Q: What is the target, and where is its site?

A: It is a bacterial DUF4258 domain-containing protein, or possibly one domain of it. The site spans helices, neighbouring loops and the N-terminus.

Q: The target's sequence is: MADIIFTQHALQRMSQRGFHRTDVFLALAIGKKIYAEGTLFVFLGKRCLTGFGNLAERLEGLTLVMEPKTNTLLTVYRNRRRPENIRHKERRFRRFTMKYKLLN

The starting 78-residue minibinder, our first template, is: MTEKDFLELYEYMKEDPHLASILKAAYEALKKKVTIRRLKFLVAFLKTVKFQSSDEEFKELLEKYIQKYQKEIEKMEQ

The predicted pose of the binder on its target:
């Protein structure tokens, strides 16, 4: 399994939202991947989780924001809406990612 | 995923409620219907557990089942 770099910000968000490292790897394996201008969004929707019972309720909407070139998890959040909303959030995370890269 | 497979893995995971709950969910899903997505979920889970484990006996067991289910996926993708 490829190593994922977890940023401190991503770890804090995971703790706040009740997501574990295992959940991140599961989303990468079966989630919908959306590439937008050098950023990878991975969305774990209800369809991907059909048949998983209570686990589906816990994981539904988990969205990863990743830098694919460095295999780095930048943040996580929960989106129970359709993935089209990810493009609007991509603009915000693109600005955040650009600021992060300029400071580092 | 047979009951024997599940119980053998469960012996190593039962003290960690988080891992045990995921294994059980995968087993129950595969009992209802075997699909490539559900097998891929199980393989991803087992790989994650193997990557994080320091128990060599458990890692060998995990690799055995990873290979088993990966072959099942390949057969279904033909």
């Amino acid at each position: 399994m490829a190593d994922i770099i977890f940023t401190q910000h991503a770890l804090q968000r995971m703790s706040q939202r009740g997501f574990h490292r295992t959940d991140v790897f599961l989303a990468l394996a079966i989630g919908k991947k959306i590439y937008a201008e050098g950023t990878l969004f991975v969305f774990l929707g209800k369809r991907c989780l059909t048949g998983f019972g209570n686990l589906a309720e816990r994981l539904e909407g988990l969205t990863l924001v990743m830098e694919p070139k460095t295999n780095t998890l930048l943040t996580v959040y929960r989106n129970r809406r359709r993935p089209e909303n990810i493009r609007h959030k991509e603009r915000r995370f693109r600005r955040f990612t650009m600021k992060y890269k300029l400071l580092n | 995923m047979t009951e024997k497979d599940f119980l053998e893995l469960y012996e190593y995971m039962k003290e960690d409620p988080h891992l045990a709950s995921i294994l059980k969910a995968a087993y129950e899903a595969l009992k209802k219907k075997v699909t490539i997505r559900r097998l891929k979920f199980l393989v991803a889970f087992l790989k994650t557990v193997k990557f994080q484990s320091s128990d060599e006996e458990f890692k060998e067991l995990l690799e055995k089942y990873i290979q088993k289910y990966q072959k099942e996926i390949e057969k279904m993708e033909q």

What is the evidence?

A: All structures and binding outcomes are computed, with nothing measured.

Q: The first design makes binder substitutions Ile22→Ser, Arg37→Tyr and Lys40→Val. Ile22 packs against target Leu26 and Leu55, Arg37 meets Cys48, and Lys40 grazes Ile30. Is predicted binding weaker?

A: Yes, far weaker, with no reliable pose. Losing Ile22's hydrophobic bulk may contribute.

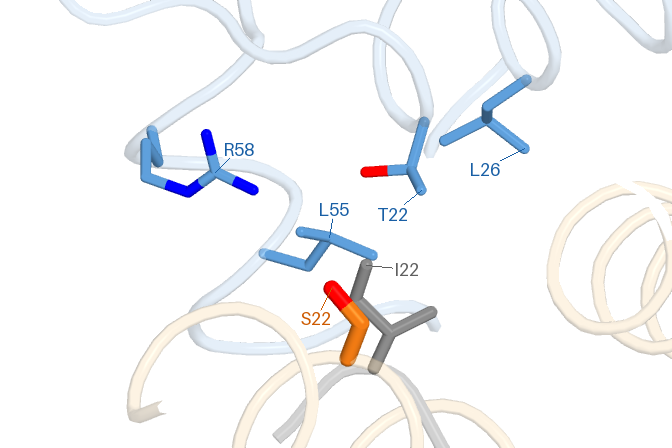
Ile22→Ser near target Leu26 and Leu55, with the old side chain gray, the new orange and target residues blue. Dashes in these pictures mark polar contacts in a single prediction; the description keeps to bonds found in a majority of the models.

Q: Is Ile22→Thr alone, beside those leucines, a predicted improvement?

A: No, a step backward. Threonine only brushes target Leu55, although binder His18 gains a hydrogen bond to target Thr22. The leucines probably need a larger, nonpolar partner.

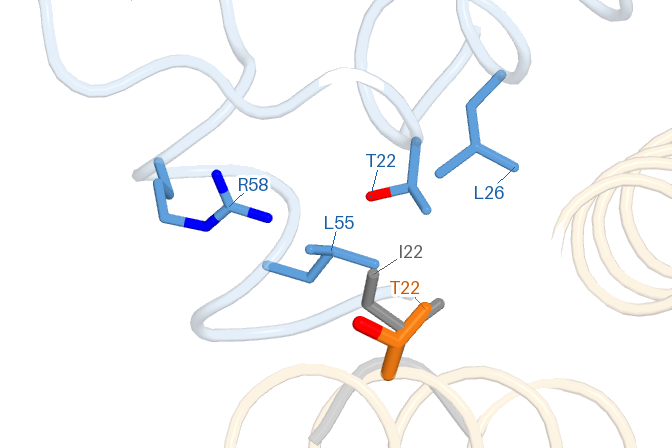
Ile22→Thr near target Leu26 and Leu55.

Q: Binder Phe41 contacts target Leu26, Ile30, Phe52 and Leu55. Any predicted penalty from Phe41→Gln?

A: Yes, a large one, leaving no convincing pose. A polar amide presumably cannot replace a ring in this greasy patch.

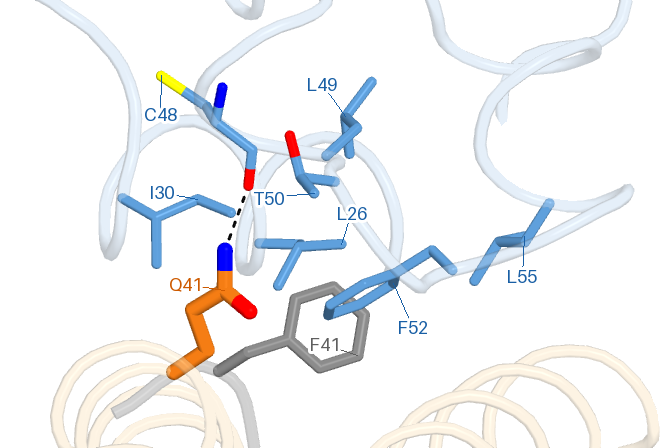
Phe41→Gln among target Leu26, Ile30, Phe52 and Leu55.

Q: Next come His18→Tyr, Arg38→Leu and Ala44→Ile. His18 touches target His20, Arg38 meets Phe52 and hydrogen-bonds to Thr50's backbone, and Ala44 skims Met1, Leu26 and Ala29. Is modelled binding weaker?

A: Yes. Tyr18 hydrogen-bonds to target Asp23, and Ile44 packs against Phe25, Leu26 and Ala29. However, Leu38 lacks the backbone bond and binder Ile22 loses target Leu26, which may offset those gains.

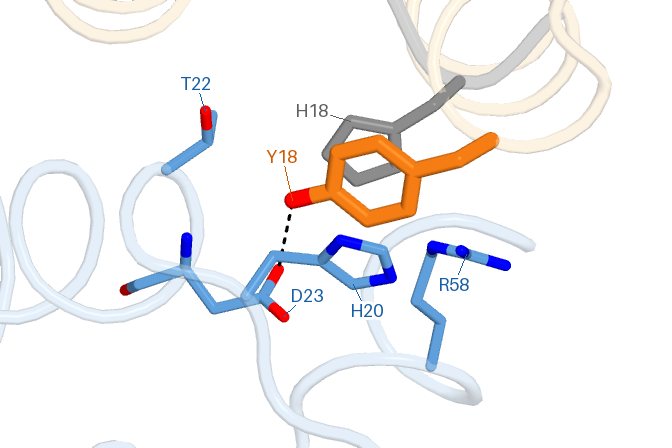
His18→Tyr near target His20, Thr22, Asp23 and Arg58.

Q: Ala26 grazes target Phe52, Ala29 rests on it, and Gln52 brushes target Arg21 and Thr22. Are Ala26→Leu, Ala29→Leu and Gln52→Tyr a predicted improvement?

A: No, a large setback, without a dependable pose. Crowding around target Phe52 is one possible cause.

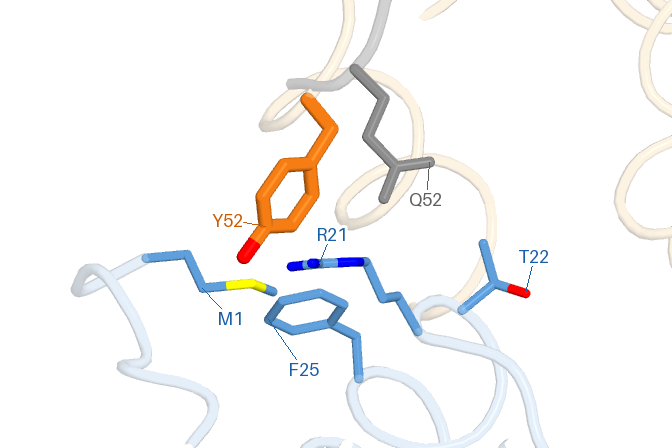
Gln52→Tyr near target Arg21, Thr22 and Phe25.

Q: Leu19 lightly touches target Thr22. Any predicted penalty from Leu19→Tyr?

A: None, and no bonus either. Tyrosine stays equally peripheral, while target Thr22 trades packing with binder Phe45 for a hydrogen bond with binder His18. The template stands.

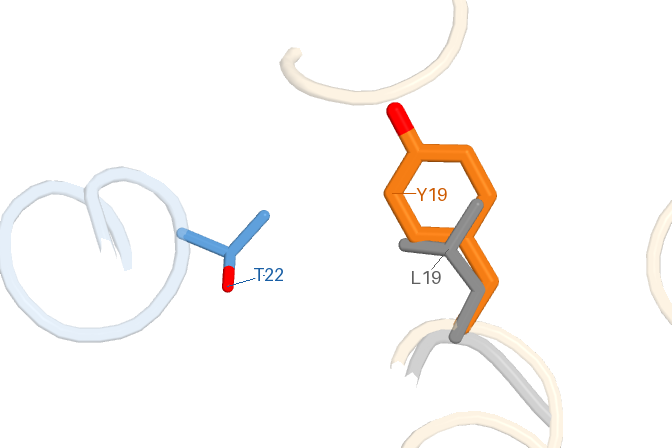
Leu19→Tyr beside target Thr22.

Q: Does Ala26→Pro, at the edge of target Phe52, weaken predicted binding?

A: Yes, greatly, and no pose is trustworthy. Proline probably distorts the binder's second helix, though simple crowding would also fit the earlier leucine result.

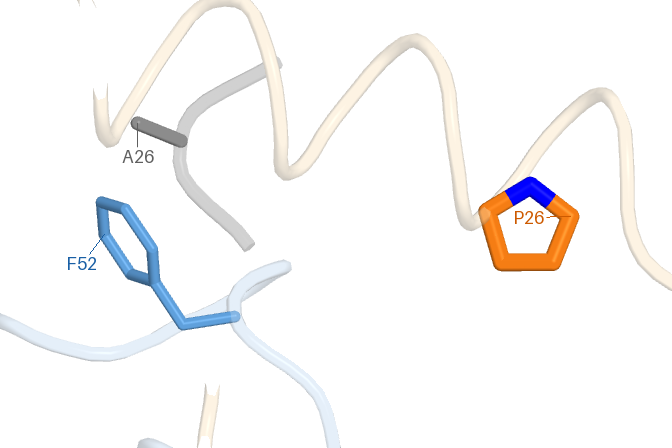
Ala26→Pro near target Phe52, laid onto the template's pose.

Q: Ala25 sits against target Leu55, and Arg37 against Cys48. Are Ala25→Ser and Arg37→Ser a predicted improvement?

A: Yes, and this becomes the template. Ser25 keeps target Leu55, while Ser37 only grazes Cys48. Binder Phe51 gains target Phe25 and binder Ile22 loses Leu26, so the contacts offer no clear explanation.

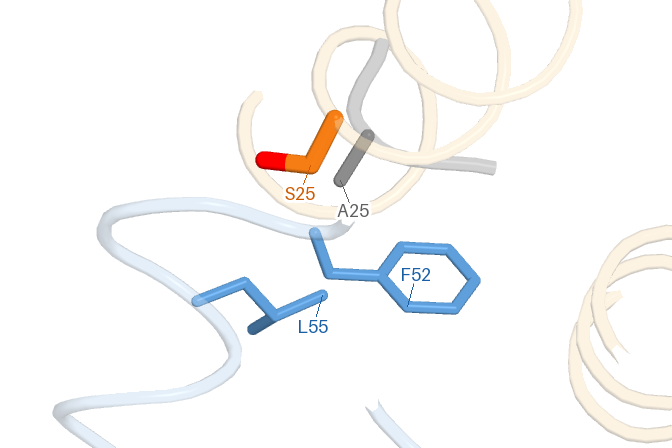
Ala25→Ser near target Phe52 and Leu55.

Q: Arg38 holds target Thr50 and Phe52, Ala44 skims Leu26, Ala29 and Ile30, and Phe51 covers Met1, Asp3 and Phe25. Any predicted penalty from Arg38→Leu, Ala44→Met and Phe51→Asp?

A: Yes, a severe one, with no credible pose. Among other possibilities, Asp51 sacrifices aromatic packing and could repel target Asp3.

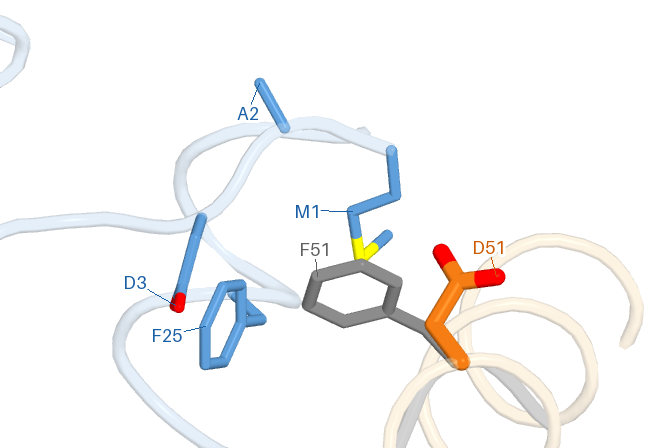
Phe51→Asp near target Met1, Asp3 and Phe25, laid onto the template's pose.

Q: Gln52 brushes target Arg21, Thr22 and Phe25. Does Gln52→Met weaken modelled binding?

A: No, it strengthens it, and Met52 joins the template. It only skims target Thr22 and Phe25, so contacts explain little, though a flexible nonpolar chain may suit that rim.

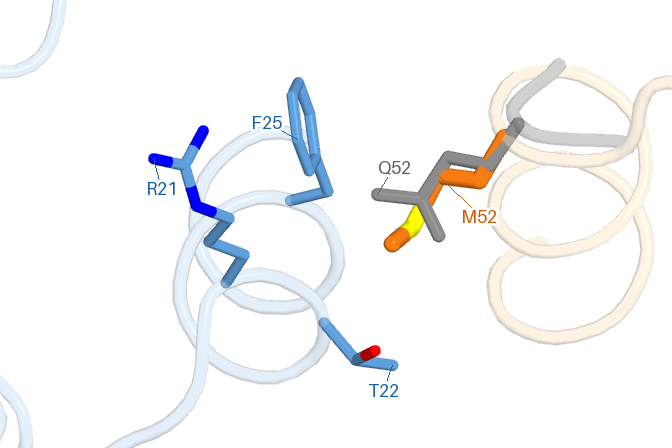
Gln52→Met near target Arg21, Thr22 and Phe25.

Q: Arg38 still engages target Thr50 and Phe52, and Lys47 grazes Met1. Are Arg38→Met and Lys47→Ser a predicted improvement?

A: No, a long step backward. Met38 packs against target Gly51 and Phe52 without the backbone hydrogen bond, and Ser47 still grazes Met1. Both remove a positive charge, and either could be responsible.

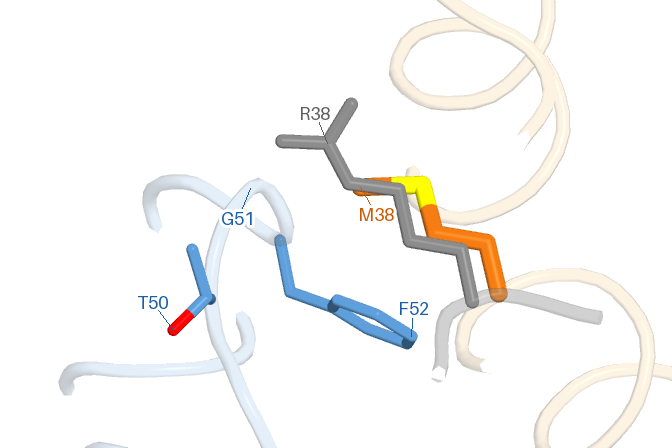
Arg38→Met near target Thr50, Gly51 and Phe52.

Q: Ser21 has no lasting contact, Ser37 brushes target Arg47 and Cys48, and Thr48 meets Met1, Thr22 and Phe25. Any predicted penalty from Ser21→Glu, Ser37→Lys and Thr48→Ile?

A: None; it's a bonus, and all three enter the template. Glu21 lies against target Leu55 and forms a salt bridge with Arg58, Lys37 grazes Arg47, and Ile48 covers Met1, Phe25 and Leu26. Binder Ile22 gains target Thr22 and Leu26. Charge pairing and hydrophobic packing plausibly both help. Binder Arg38 loses its backbone bond, so that bond appears dispensable.

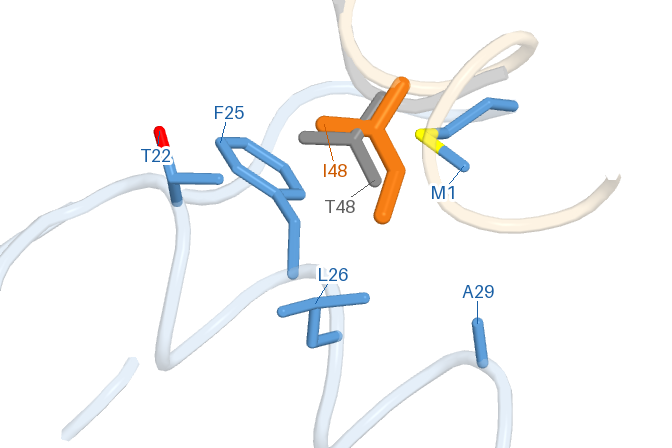
Thr48→Ile near target Met1, Phe25 and Leu26.

Q: Asp5, in the binder's first helix, has no lasting target contact. Does Asp5→Glu weaken predicted binding?

A: No, it binds about as well. Binder Leu19 picks up target Thr22, but Glu5 keeps the same charge and stays off the interface.

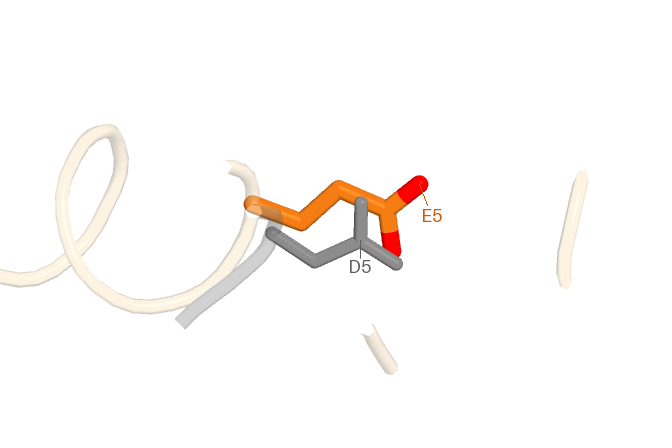
Asp5→Glu, with no target residue close enough to draw.

Q: Leu7 and Gln70 also lie away from the target. Are Asp5→Glu, Leu7→Glu and Gln70→Glu a predicted improvement?

A: No, roughly equal. None of the glutamates makes steady contact, so the added charge is probably too remote to matter.

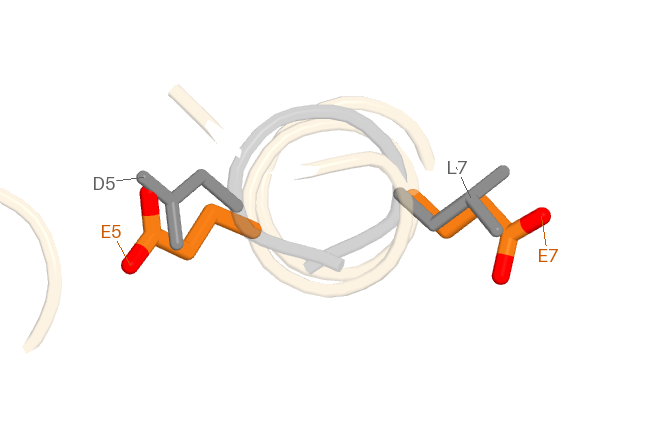
Asp5→Glu and Leu7→Glu, with no target residue close enough to draw.

Q: Any predicted penalty from Ser54→Lys, in a binder loop clear of the target?

A: None, nor any bonus. Lysine likewise finds no steady partner, and the template is unchanged.

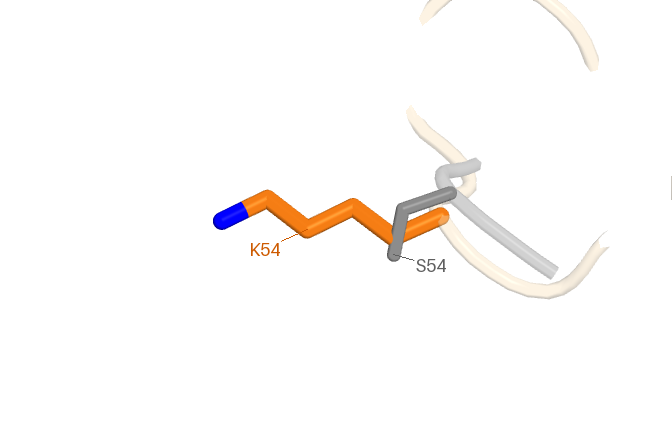
Ser54→Lys, with no target residue close enough to draw.

Q: Ile48 packs against target Met1, Phe25 and Leu26. Does Ile48→Tyr weaken modelled binding?

A: Yes, greatly. Tyrosine swaps target Leu26 for Thr22. Binder Arg38 regains its backbone bond, but binder Ile22 and Phe45 lose target Thr22, and Glu21 stops packing against target Arg58. The bulky ring seems to unseat its neighbours.

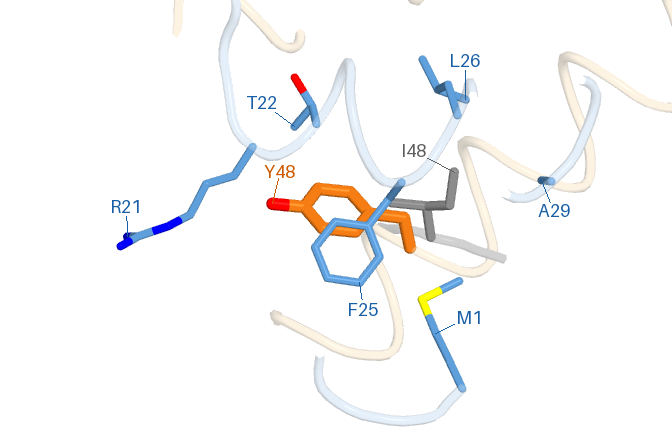
Ile48→Tyr near target Met1, Thr22, Phe25 and Leu26.

Q: Glu21 pairs with target Arg58, while Ile48 and Phe51 share Met1 and Phe25. Are Glu21→Arg, Ile48→Gln and Phe51→Leu a predicted improvement?

A: No, far worse, with no reliable pose. Arg21 could repel target Arg58, and the other two may weaken hydrophobic packing.

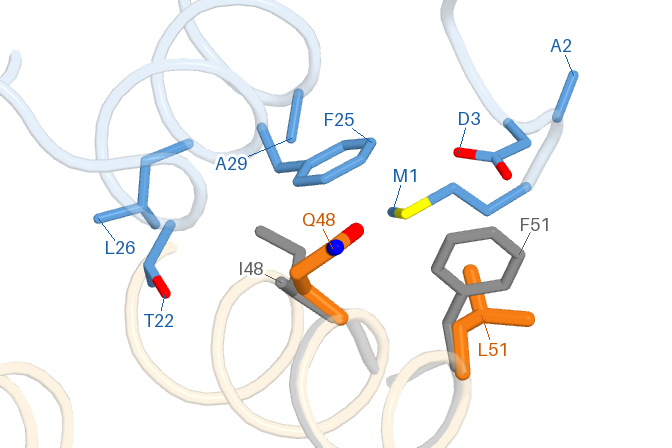
Ile48→Gln and Phe51→Leu near target Met1, Phe25 and Leu26, laid onto the template's pose.

Q: Glu21 contacts target Leu55 and Arg58, Arg38 meets Phe52, and Met52 skims Thr22. Any predicted penalty from Glu21→Pro, Arg38→Ile and Met52→Asp?

A: Yes, a heavy one, leaving the pose unresolved. Proline cannot form the salt bridge and may bend the helix, but blame cannot be apportioned.

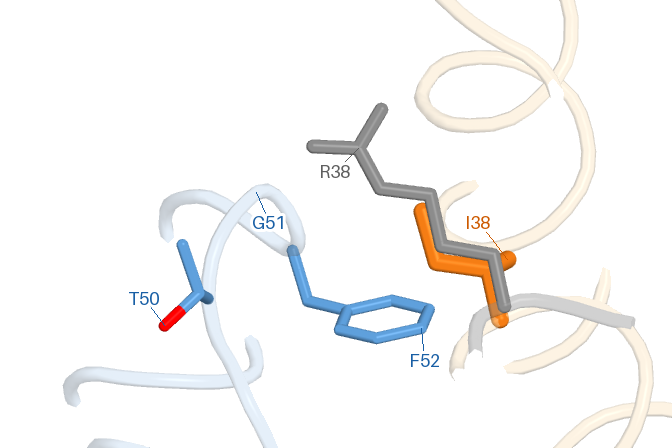
Arg38→Ile near target Thr50, Gly51 and Phe52, laid onto the template's pose.

Q: Which design is best overall?

A: The template carrying Ser21→Glu, Ala25→Ser, Arg37→Lys, Thr48→Ile and Gln52→Met. It is predicted to bind far better than the start, with a confidently modelled interface.

Its sequence is: MTEKDFLELYEYMKEDPHLAEILKSAYEALKKKVTIKRLKFLVAFLKIVKFMSSDEEFKELLEKYIQKYQKEIEKMEQ

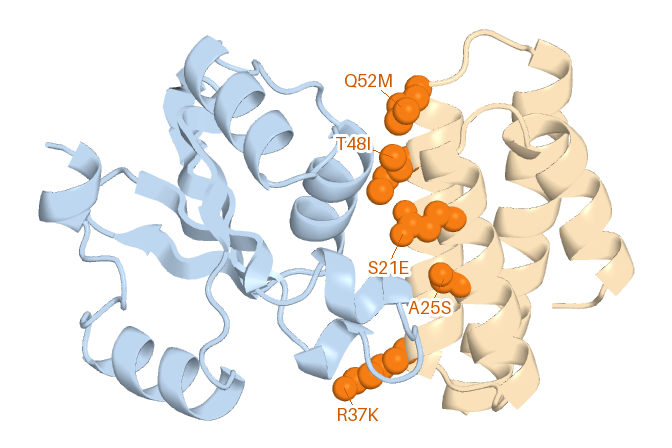
The final complex, with the target pale blue, the binder pale orange and side chains differing from the start as orange spheres.

Q: What does this target want from a binder?

A: The predictions favor a hydrophobic core on the binder's second and third helices: aromatic Phe41 against target Leu26, Ile30, Phe52 and Leu55, with Ile22 alongside. Compact, nonpolar Ile48 and aromatic Phe51 cover target Met1 and Phe25, while binder Phe45 meets target Thr22.

Around that core, they favor methionine at binder position 52. With less certainty, since these were changed in groups, they favor glutamate at 21 facing target Arg58, small residues at 25 and 29, and arginine at 38.

They argue against polar replacements at binder positions 22 and 41, tyrosine at 48 and proline within the second helix. The substitutions tried away from the interface make little predicted difference.